Reshaping a nanobody against a helical protein surface

A proline set within a helix is the most distinctive residue of this site on the DUF4936 domain-containing protein from Caldimonas. Around it lie alanines, leucines and charged side chains, on that helix and a second one.

Target sequence: MGTAALPPADRHLNACAVTSATPGSSADPAGTGGARTLFIYYRVASSQAAAARPAVEALQDRLREALPGLQTQLLRRPEEKDGQQTWMEIYSHPQGVSPQAQDRIEAAARELQALCPGPRHVEVFVACAS

Starting nanobody: QVQLVESGGGSVQAGGSLRLSCAASGVRGRIVYFGWFRQAPGKQREFVAAITPRRGKLYYADSVKGRFTITRDNAKNTMYLQMDSLKPEDTAVYYCNALIAGRDVPLAFYWGQGTQVTVSS

In silico complex, binder last:
Amino acid sequence: MGTAALPPADRHLNACAVTSATPGSSADPAGTGGARTLFIYYRVASSQAAAARPAVEALQDRLREALPGLQTQLLRRPEEKDGQQTWMEIYSHPQGVSPQAQDRIEAAARELQALCPGPRHVEVFVACAS
Amino acid sequence: QVQLVESGGGSVQAGGSLRLSCAASGVRGRIVYFGWFRQAPGKQREFVAAITPRRGKLYYADSVKGRFTITRDNAKNTMYLQMDSLKPEDTAVYYCNALIAGRDVPLAFYWGQGTQVTVSS
């Protein structure tokens, strides 16, 4: 799982769902059992965007192959700031992105740092229960 | 051990053509991305072209569109860059790279050593 320097994305406060800690989680799958969706965003220098896009798309193609049923998107903010674009990778699955799948996604993406330097911010959301 | 070897560089007059090759050896998996970058003296390395083999999608930097063509030999793990209508501004060391996925091995980028292209006026 993540190092001490990387904030754990699945430990982020999830206002709509309580992704409970380990022992109480047997009571929580129904209460927190919304399918996990993974949001990863970061800055990309505008001068490096042309290099980064094919590498990120290839990464996502490979991940969809390796994790059957995985769905991916690659988005950006329409505006730039200080010569930087903001990109968002979205990973979803009908049964949710498991913590193990999240680990594989994050490990695979470490190879992109030469083309997409800078911190990747990872957040996990589930649908609000009604 | 994966190695990428570029070839086909050289000197040519403006308006001429060169064809670069990048041969990948030692691949124990599948190449999911093949790309070309270049670096002129005193400048940052810049993207030139790429192919994603599964989808066959091609990418080009704006500065080379219409003049450069990337292709791949499916049988040989080899990528080519056809460079036509060369300009002095294309003078650089050209590097190939690849992103390779193994069965149980994480994705990894590999880089070649580079091949010099010189375009004289």
């Amino acid at each position: 799982m993540g190092t001490a320097a990387l904030p754990p994305a699945d430990r982020h406060l999830n206002a709509c769902a309580v992704t409970s800690a380990t022992p109480g989680s047997s009571a929580d799958p129904a209460g927190t059992g919304g399918a996990r969706t993974l949001f990863i965003y970061y800055r990309v220098a505008s001068s490096q965007a042309a290099a980064a896009r094919p590498a990120v798309e290839a990464l996502q193609d490979r991940l969809r192959e390796a994790l059957p049923g995985l769905q991916t998107q690659l988005l950006r903010r329409p505006e730039e700031k200080d010569g930087q674009q903001t990109w968002m990778e979205i990973y979803s699955h009908p049964q949710g992105v498991s913590p193990q799948a999240q680990d594989r996604i994050e490990a695979a993406a470490r190879e992109l740092q030469a083309l997409c330097p800078g911190p990747r911010h990872v957040e996990v959301f589930v649908a609000c229960a009604s | 051990q994966v190695q990428l070897v570029e070839s086909g560089g050289g000197s040519v007059q403006a308006g001429g053509s060169l064809r670069l090759s990048c041969a990948a050896s030692g691949v124990r998996g599948r190449i999911v991305y093949f790309g070309w970058f270049r670096q002129a003296p005193g400048k940052q390395r810049e993207f030139v072209a790429a192919i994603t083999p599964r989808r066959g999608k091609l990418y080009y930097a704006d500065s080379v569109k219409g003049r450069f063509t990337i292709t791949r030999d499916n049988a040989k793990n080899t990528m080519y860059l056809q460079m036509d209508s060369l300009k002095p501004e294309d003078t650089a060391v050209y590097y190939c790279n690849a992103l390779i996925a193994g069965r149980d091995v994480p994705l990894a980028f590999y880089w070649g050593q580079g091949t010099q292209v010189t375009v004289s006026s």

Each chain is numbered sequentially, without an antibody numbering scheme. All structures and changes in binding come from computation, not experiment. Mutations are always in the nanobody, and each design is compared with the reference, the best design so far, initially the starting sequence.

The first design is Y33→F + L99→D. Y33 in CDR1 packs against target P54 and A55, while L99 in CDR3 grazes target A55 and E111. It ranks far worse, with no reliable pose. Losing the hydroxyl may matter, as may placing an acid near target E111.

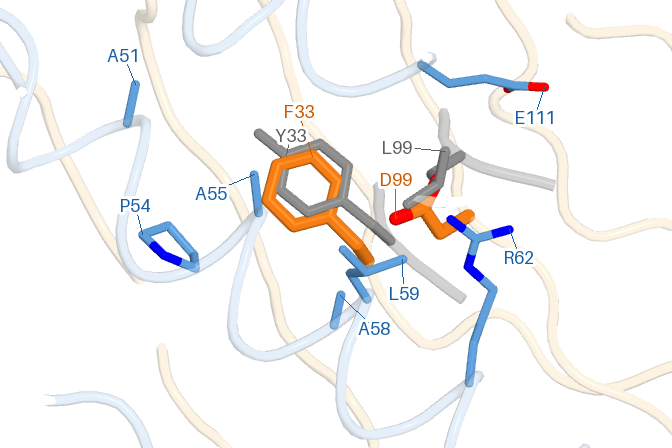
Y33→F + L99→D near target P54, A55 and E111, with old side chains gray, new ones orange and target residues blue. Here and below, any dashes link polar atoms that lie close in one sampled model; a bond that most other predictions lack is treated as absent in the text.

In A50→S + G102→L, the CDR2 alanine rests on target P54, and the CDR3 glycine makes a backbone hydrogen bond with target R62. The predicted effect is strongly negative, and the pose becomes uncertain. Leucine may restrict a backbone shape that glycine allows.

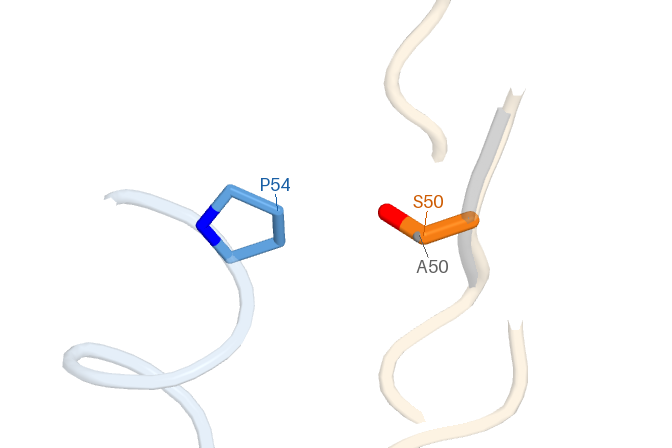
A50→S beside target P54, overlaid on the reference pose.

Y59→R + A108→N replaces a CDR2 tyrosine that lies against target P54 and E57, hydrogen-bonding to the latter, and a CDR3 alanine that brushes target E111. The design ranks far lower and has no dependable pose. Arginine may be a poor substitute for a ring against proline.

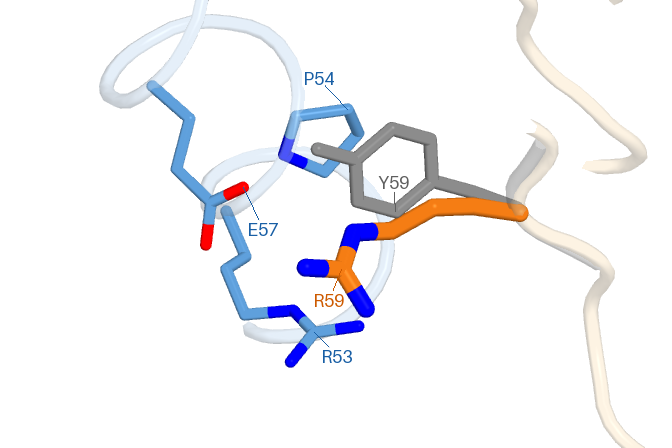
Y59→R near target R53, P54 and E57, overlaid on the reference pose.

Y33→F + A50→L alters two residues that both touch target P54. The pair is predicted to be highly deleterious, leaving no convincing complex. Leucine could crowd the proline, though the shared Y33→F could also explain both this result and the first.

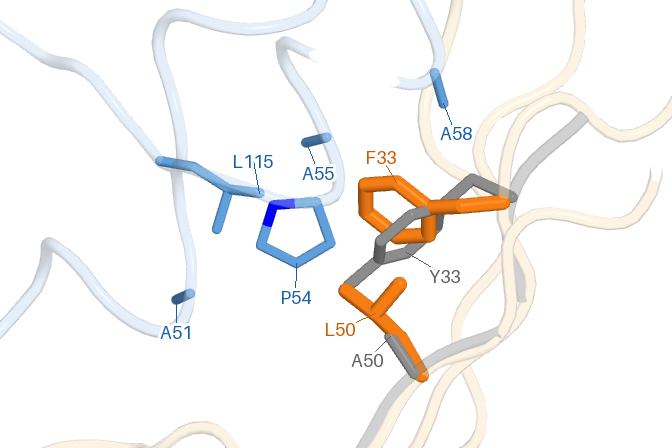
Y33→F + A50→L around target P54 and A55, overlaid on the reference pose.

R54→D + L99→F changes a CDR2 arginine salt-bridged to target E65 and the leucine skimming target A55 and E111. This ranks far worse, again without a trustworthy pose. Aspartate may be repelled by the target's acids, or phenylalanine may not fit.

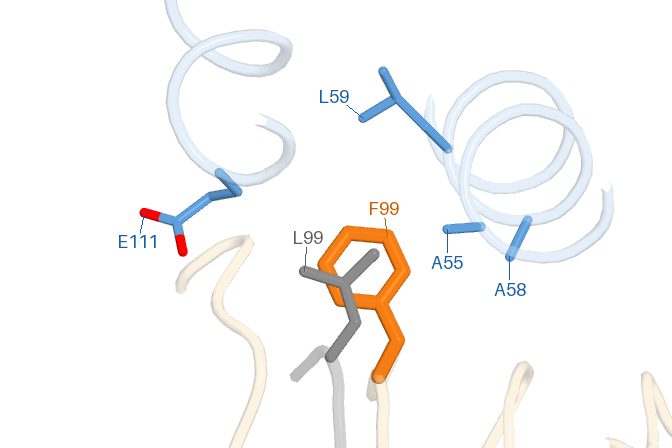
L99→F near target A55, L59 and E111.

In R55→K + L107→W, the CDR2 arginine pairs with target D61 near the like-charged R64, and the CDR3 leucine contacts target L59. The predicted effect is strongly negative. Lysine preserves the arginine's contacts, while tryptophan spreads across target L59, R62, L63 and A108. Despite touching more, the large ring may disturb the loop's fit.

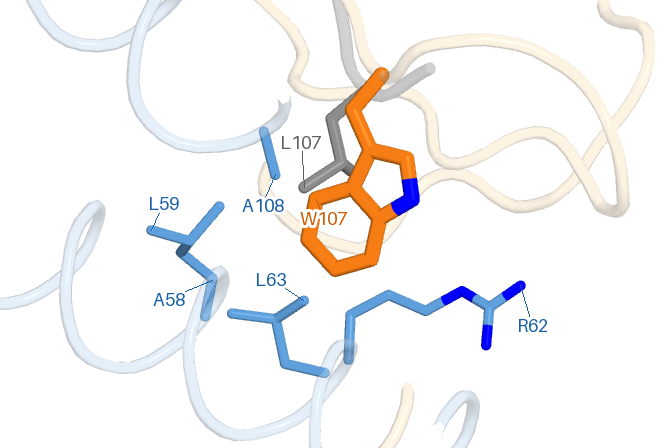
L107→W among target L59, R62, L63 and A108.

Y33→A + P53→I removes the ring lying on target P54 and A55 and replaces a CDR2 proline with no stable target contact. The design ranks far lower, and its placement is uncertain. Alanine probably leaves a gap over the helix.

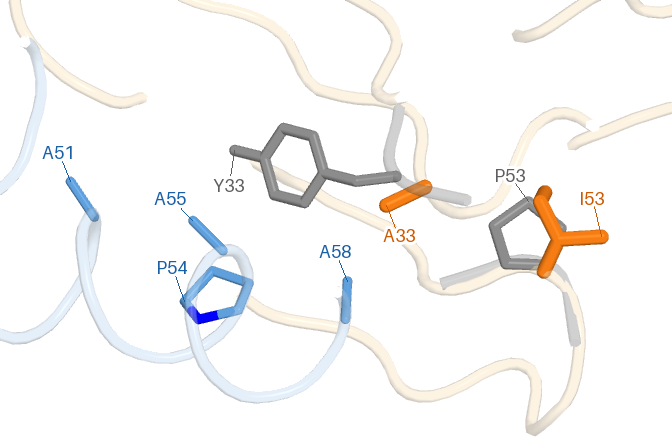
Y33→A + P53→I, with target P54, A55 and A58.

R28→T + P106→L changes a residue each in CDR1 and CDR3, neither in steady contact with the target. It ranks better and becomes the reference. T28 remains out of contact, but L106 reaches target A107, and the nanobody's V105 now meets target R104. Replacing proline may let CDR3 settle against the second helix, although neither mutation is tested alone.

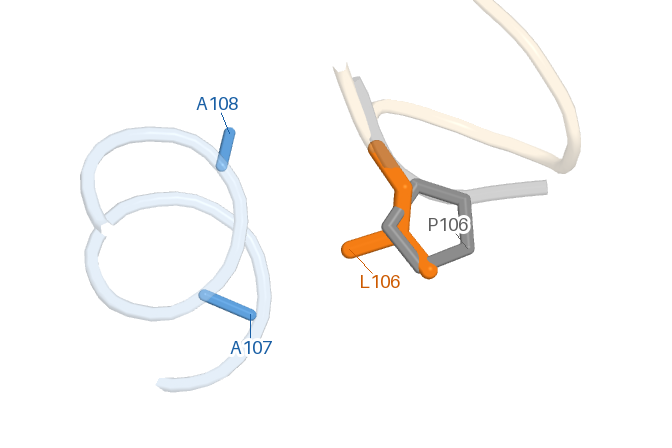
P106→L beside target A107 and A108.

T52→N + R55→G alters CDR2, where T52 lightly touches target P54 and A58 and R55 forms a salt bridge with target D61. The pair is predicted to be deleterious. N52 hydrogen-bonds to target D61, but G55 makes no lasting contact. The nanobody's Y59 also loses target R53, and F109 its backbone bond to target E111. The new hydrogen bond apparently cannot repay these losses.

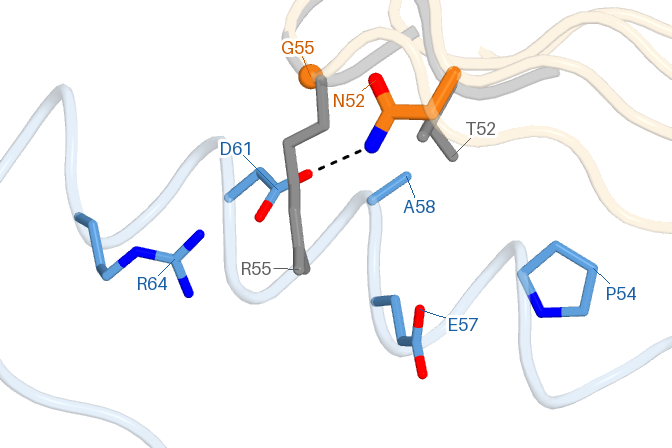
T52→N + R55→G near target A58, D61 and R64.

V32→L + A101→V enlarges a CDR1 residue resting on target A58 and a CDR3 residue resting on target R62. It ranks far worse. Both new side chains press on target R62, suggesting crowding. Elsewhere, L99 gains target L112, but framework F47 loses target P54 and V105 loses target R104.

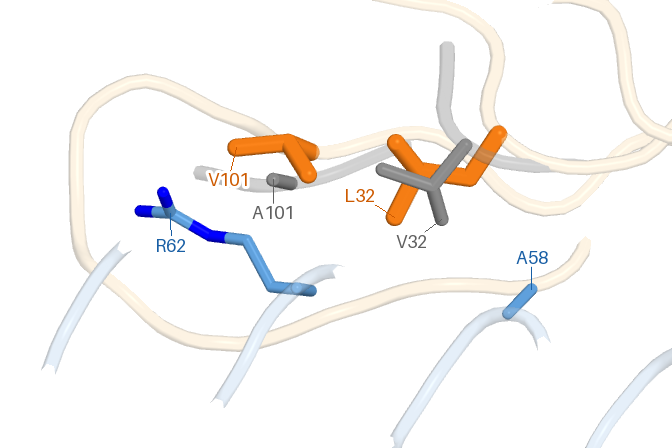
V32→L + A101→V beside target A58 and R62.

R30→N + Y33→P replaces CDR1's salt bridge to target E65 and its ring over target P54 and A55. The predicted effect is strongly negative, with no credible pose. Besides the lost charge and ring, proline may distort the backbone.

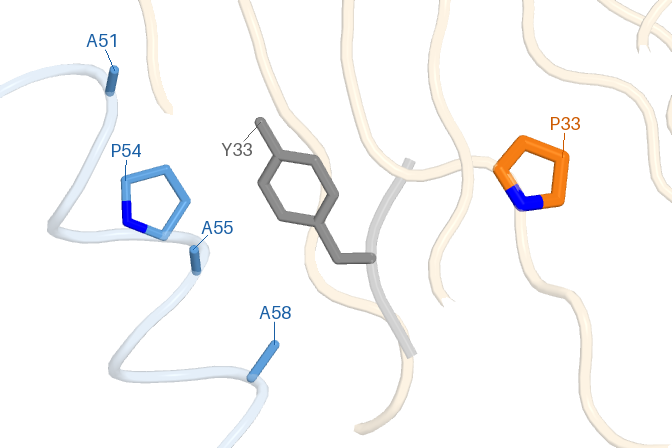
Y33→P near target P54, A55 and A58, overlaid on the reference pose.

A101→V + L107→Y changes the CDR3 residues touching target R62 and L59, respectively. The design ranks far lower and cannot be placed reliably. Like tryptophan, tyrosine may be too bulky at nanobody position 107, although V101 is also suspect.

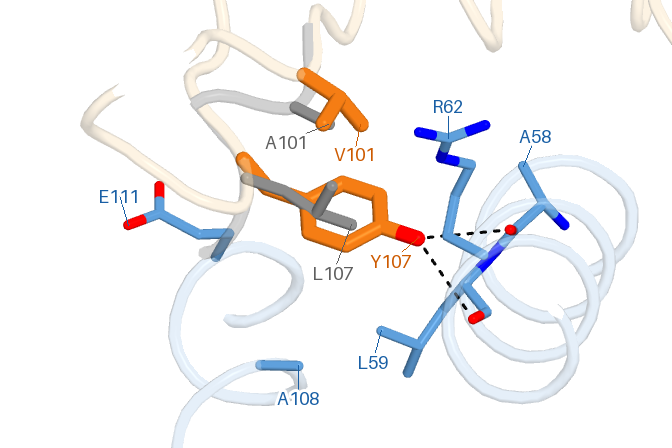
A101→V + L107→Y near target L59, R62 and A108.

A101→T + L107→Y alters the same contacts with target R62 and L59. This too is predicted to be highly deleterious, with an unresolved pose. Making position 101 polar brings no rescue, so the tyrosine or the branching common to valine and threonine may be responsible.

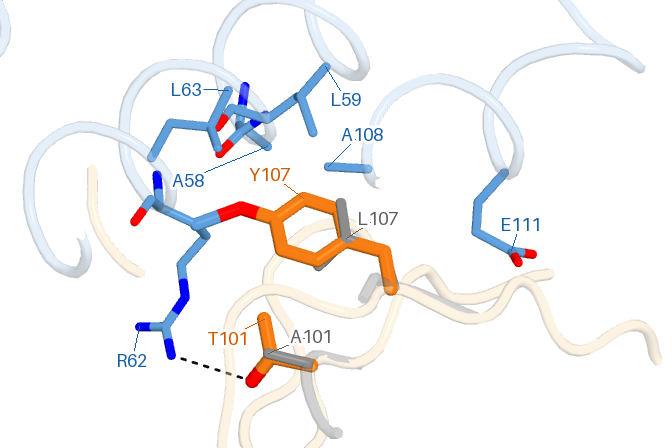
A101→T + L107→Y near target L59, R62 and L63.

R54→A + L107→V shortens the arginine paired with target E65 and the leucine against target L59. The predicted effect is positive, and this becomes the reference. The nanobody's A54 touches target D61, and V107 retains target L59. That salt bridge is evidently dispensable here, and valine may fit more easily between the helices, but the two effects cannot be separated.

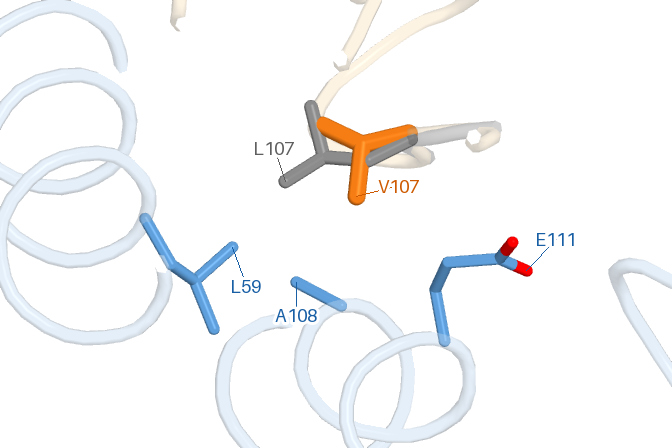
L107→V near target L59, A108 and E111, with the old binder overlaid on the new pose.

In A101→Q + F109→K, the alanine now only grazes target R62, while the CDR3 phenylalanine covers target L115 and bonds through its backbone to target E111. The design ranks worse. Q101 packs against target R62, and K109 adds a hydrogen bond to target E111 but leaves L115, which framework F37 picks up. Nanobody D104 loses its bonds to target R62 and R104, and V105 loses target L63, though L106 gains target R62 and R104. Lost hydrophobic cover and a rearranged loop are plausible causes.

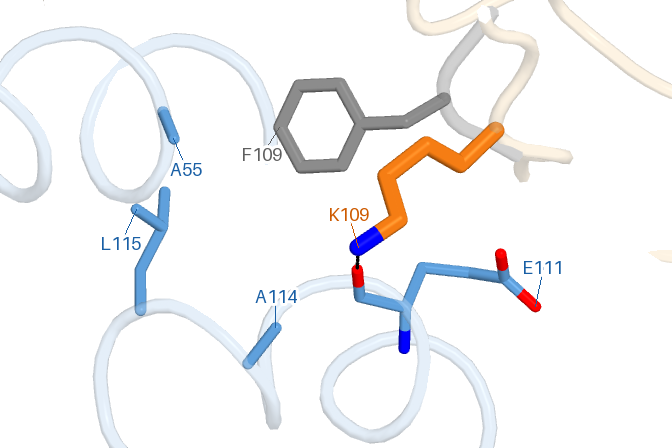
F109→K near target E111 and L115.

P53→I + A108→K replaces the noncontacting CDR2 proline and the alanine at the edge of target E111. It ranks higher and is carried forward. I53 makes no steady contact, K108 packs against target E111, and nanobody T52 gains target P54. Lysine may suit its acidic neighbour, although no salt bridge appears, or isoleucine may help indirectly. Tolerance of I53 here also points to Y33→A as the earlier liability.

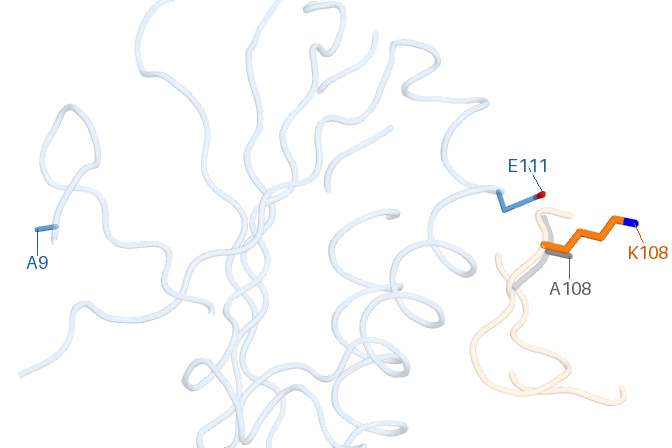
A108→K with target A9 and E111.

Y33→V + R55→Y replaces the ring spanning target P54, A55 and A58 and the arginine now bridging target E57 and D61. The predicted effect is negative. V33 loses target A55, which L99 takes up, and T52 loses target P54. Y55 still touches target D61 but cannot form salt bridges. Reduced packing and lost charge may both contribute.

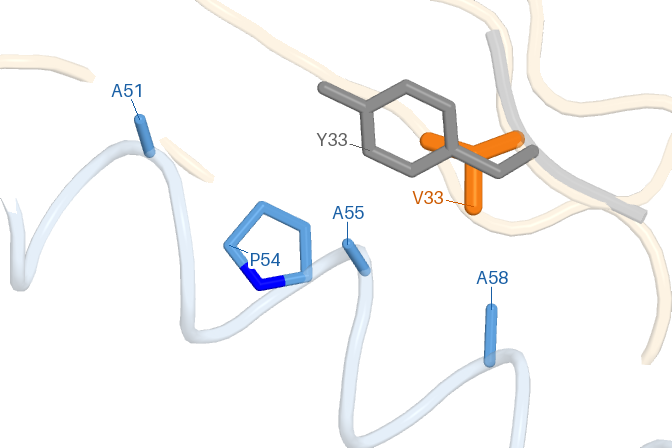
Y33→V over target P54, A55 and A58.

The best design carries R28→T + P53→I + R54→A + P106→L + L107→V + A108→K. It ranks far better than the start, and its interface is predicted with confidence.

Best sequence: QVQLVESGGGSVQAGGSLRLSCAASGVTGRIVYFGWFRQAPGKQREFVAAITIARGKLYYADSVKGRFTITRDNAKNTMYLQMDSLKPEDTAVYYCNALIAGRDVLVKFYWGQGTQVTVSS

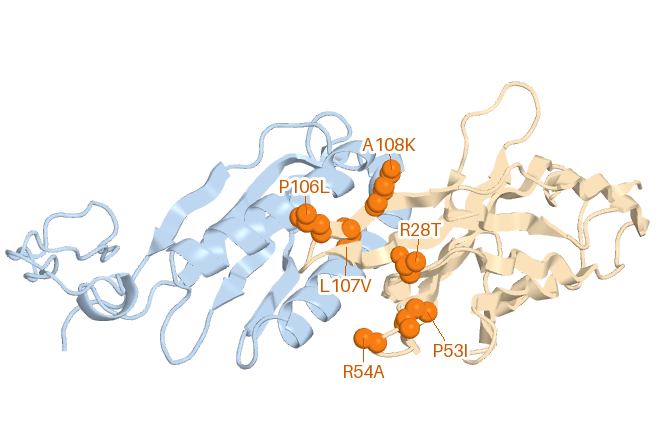
The final complex, with the target pale blue, the nanobody pale orange and mutated side chains as orange spheres.

Because mutations come in pairs, the preferences at single positions remain inferences. The predictions favor surrounding target P54 with the nanobody's aromatic Y33, F47 and Y59 and its small A50. They favor positive R30, R55 and K57 facing target E65, D61 and E57, while alanine suffices at nanobody position 54.

In CDR3, the favored pattern is a small A101 at target R62, a compact V107 at target L59, and the ring of F109 on target L112 and L115. Nanobody D104 pairs with target R104, V105 and L106 supply hydrophobic packing on the second helix, and K108 lies against target E111. The predictions argue against replacing nanobody Y33, removing the charge at 55, enlarging 101 or putting an aromatic ring at 107.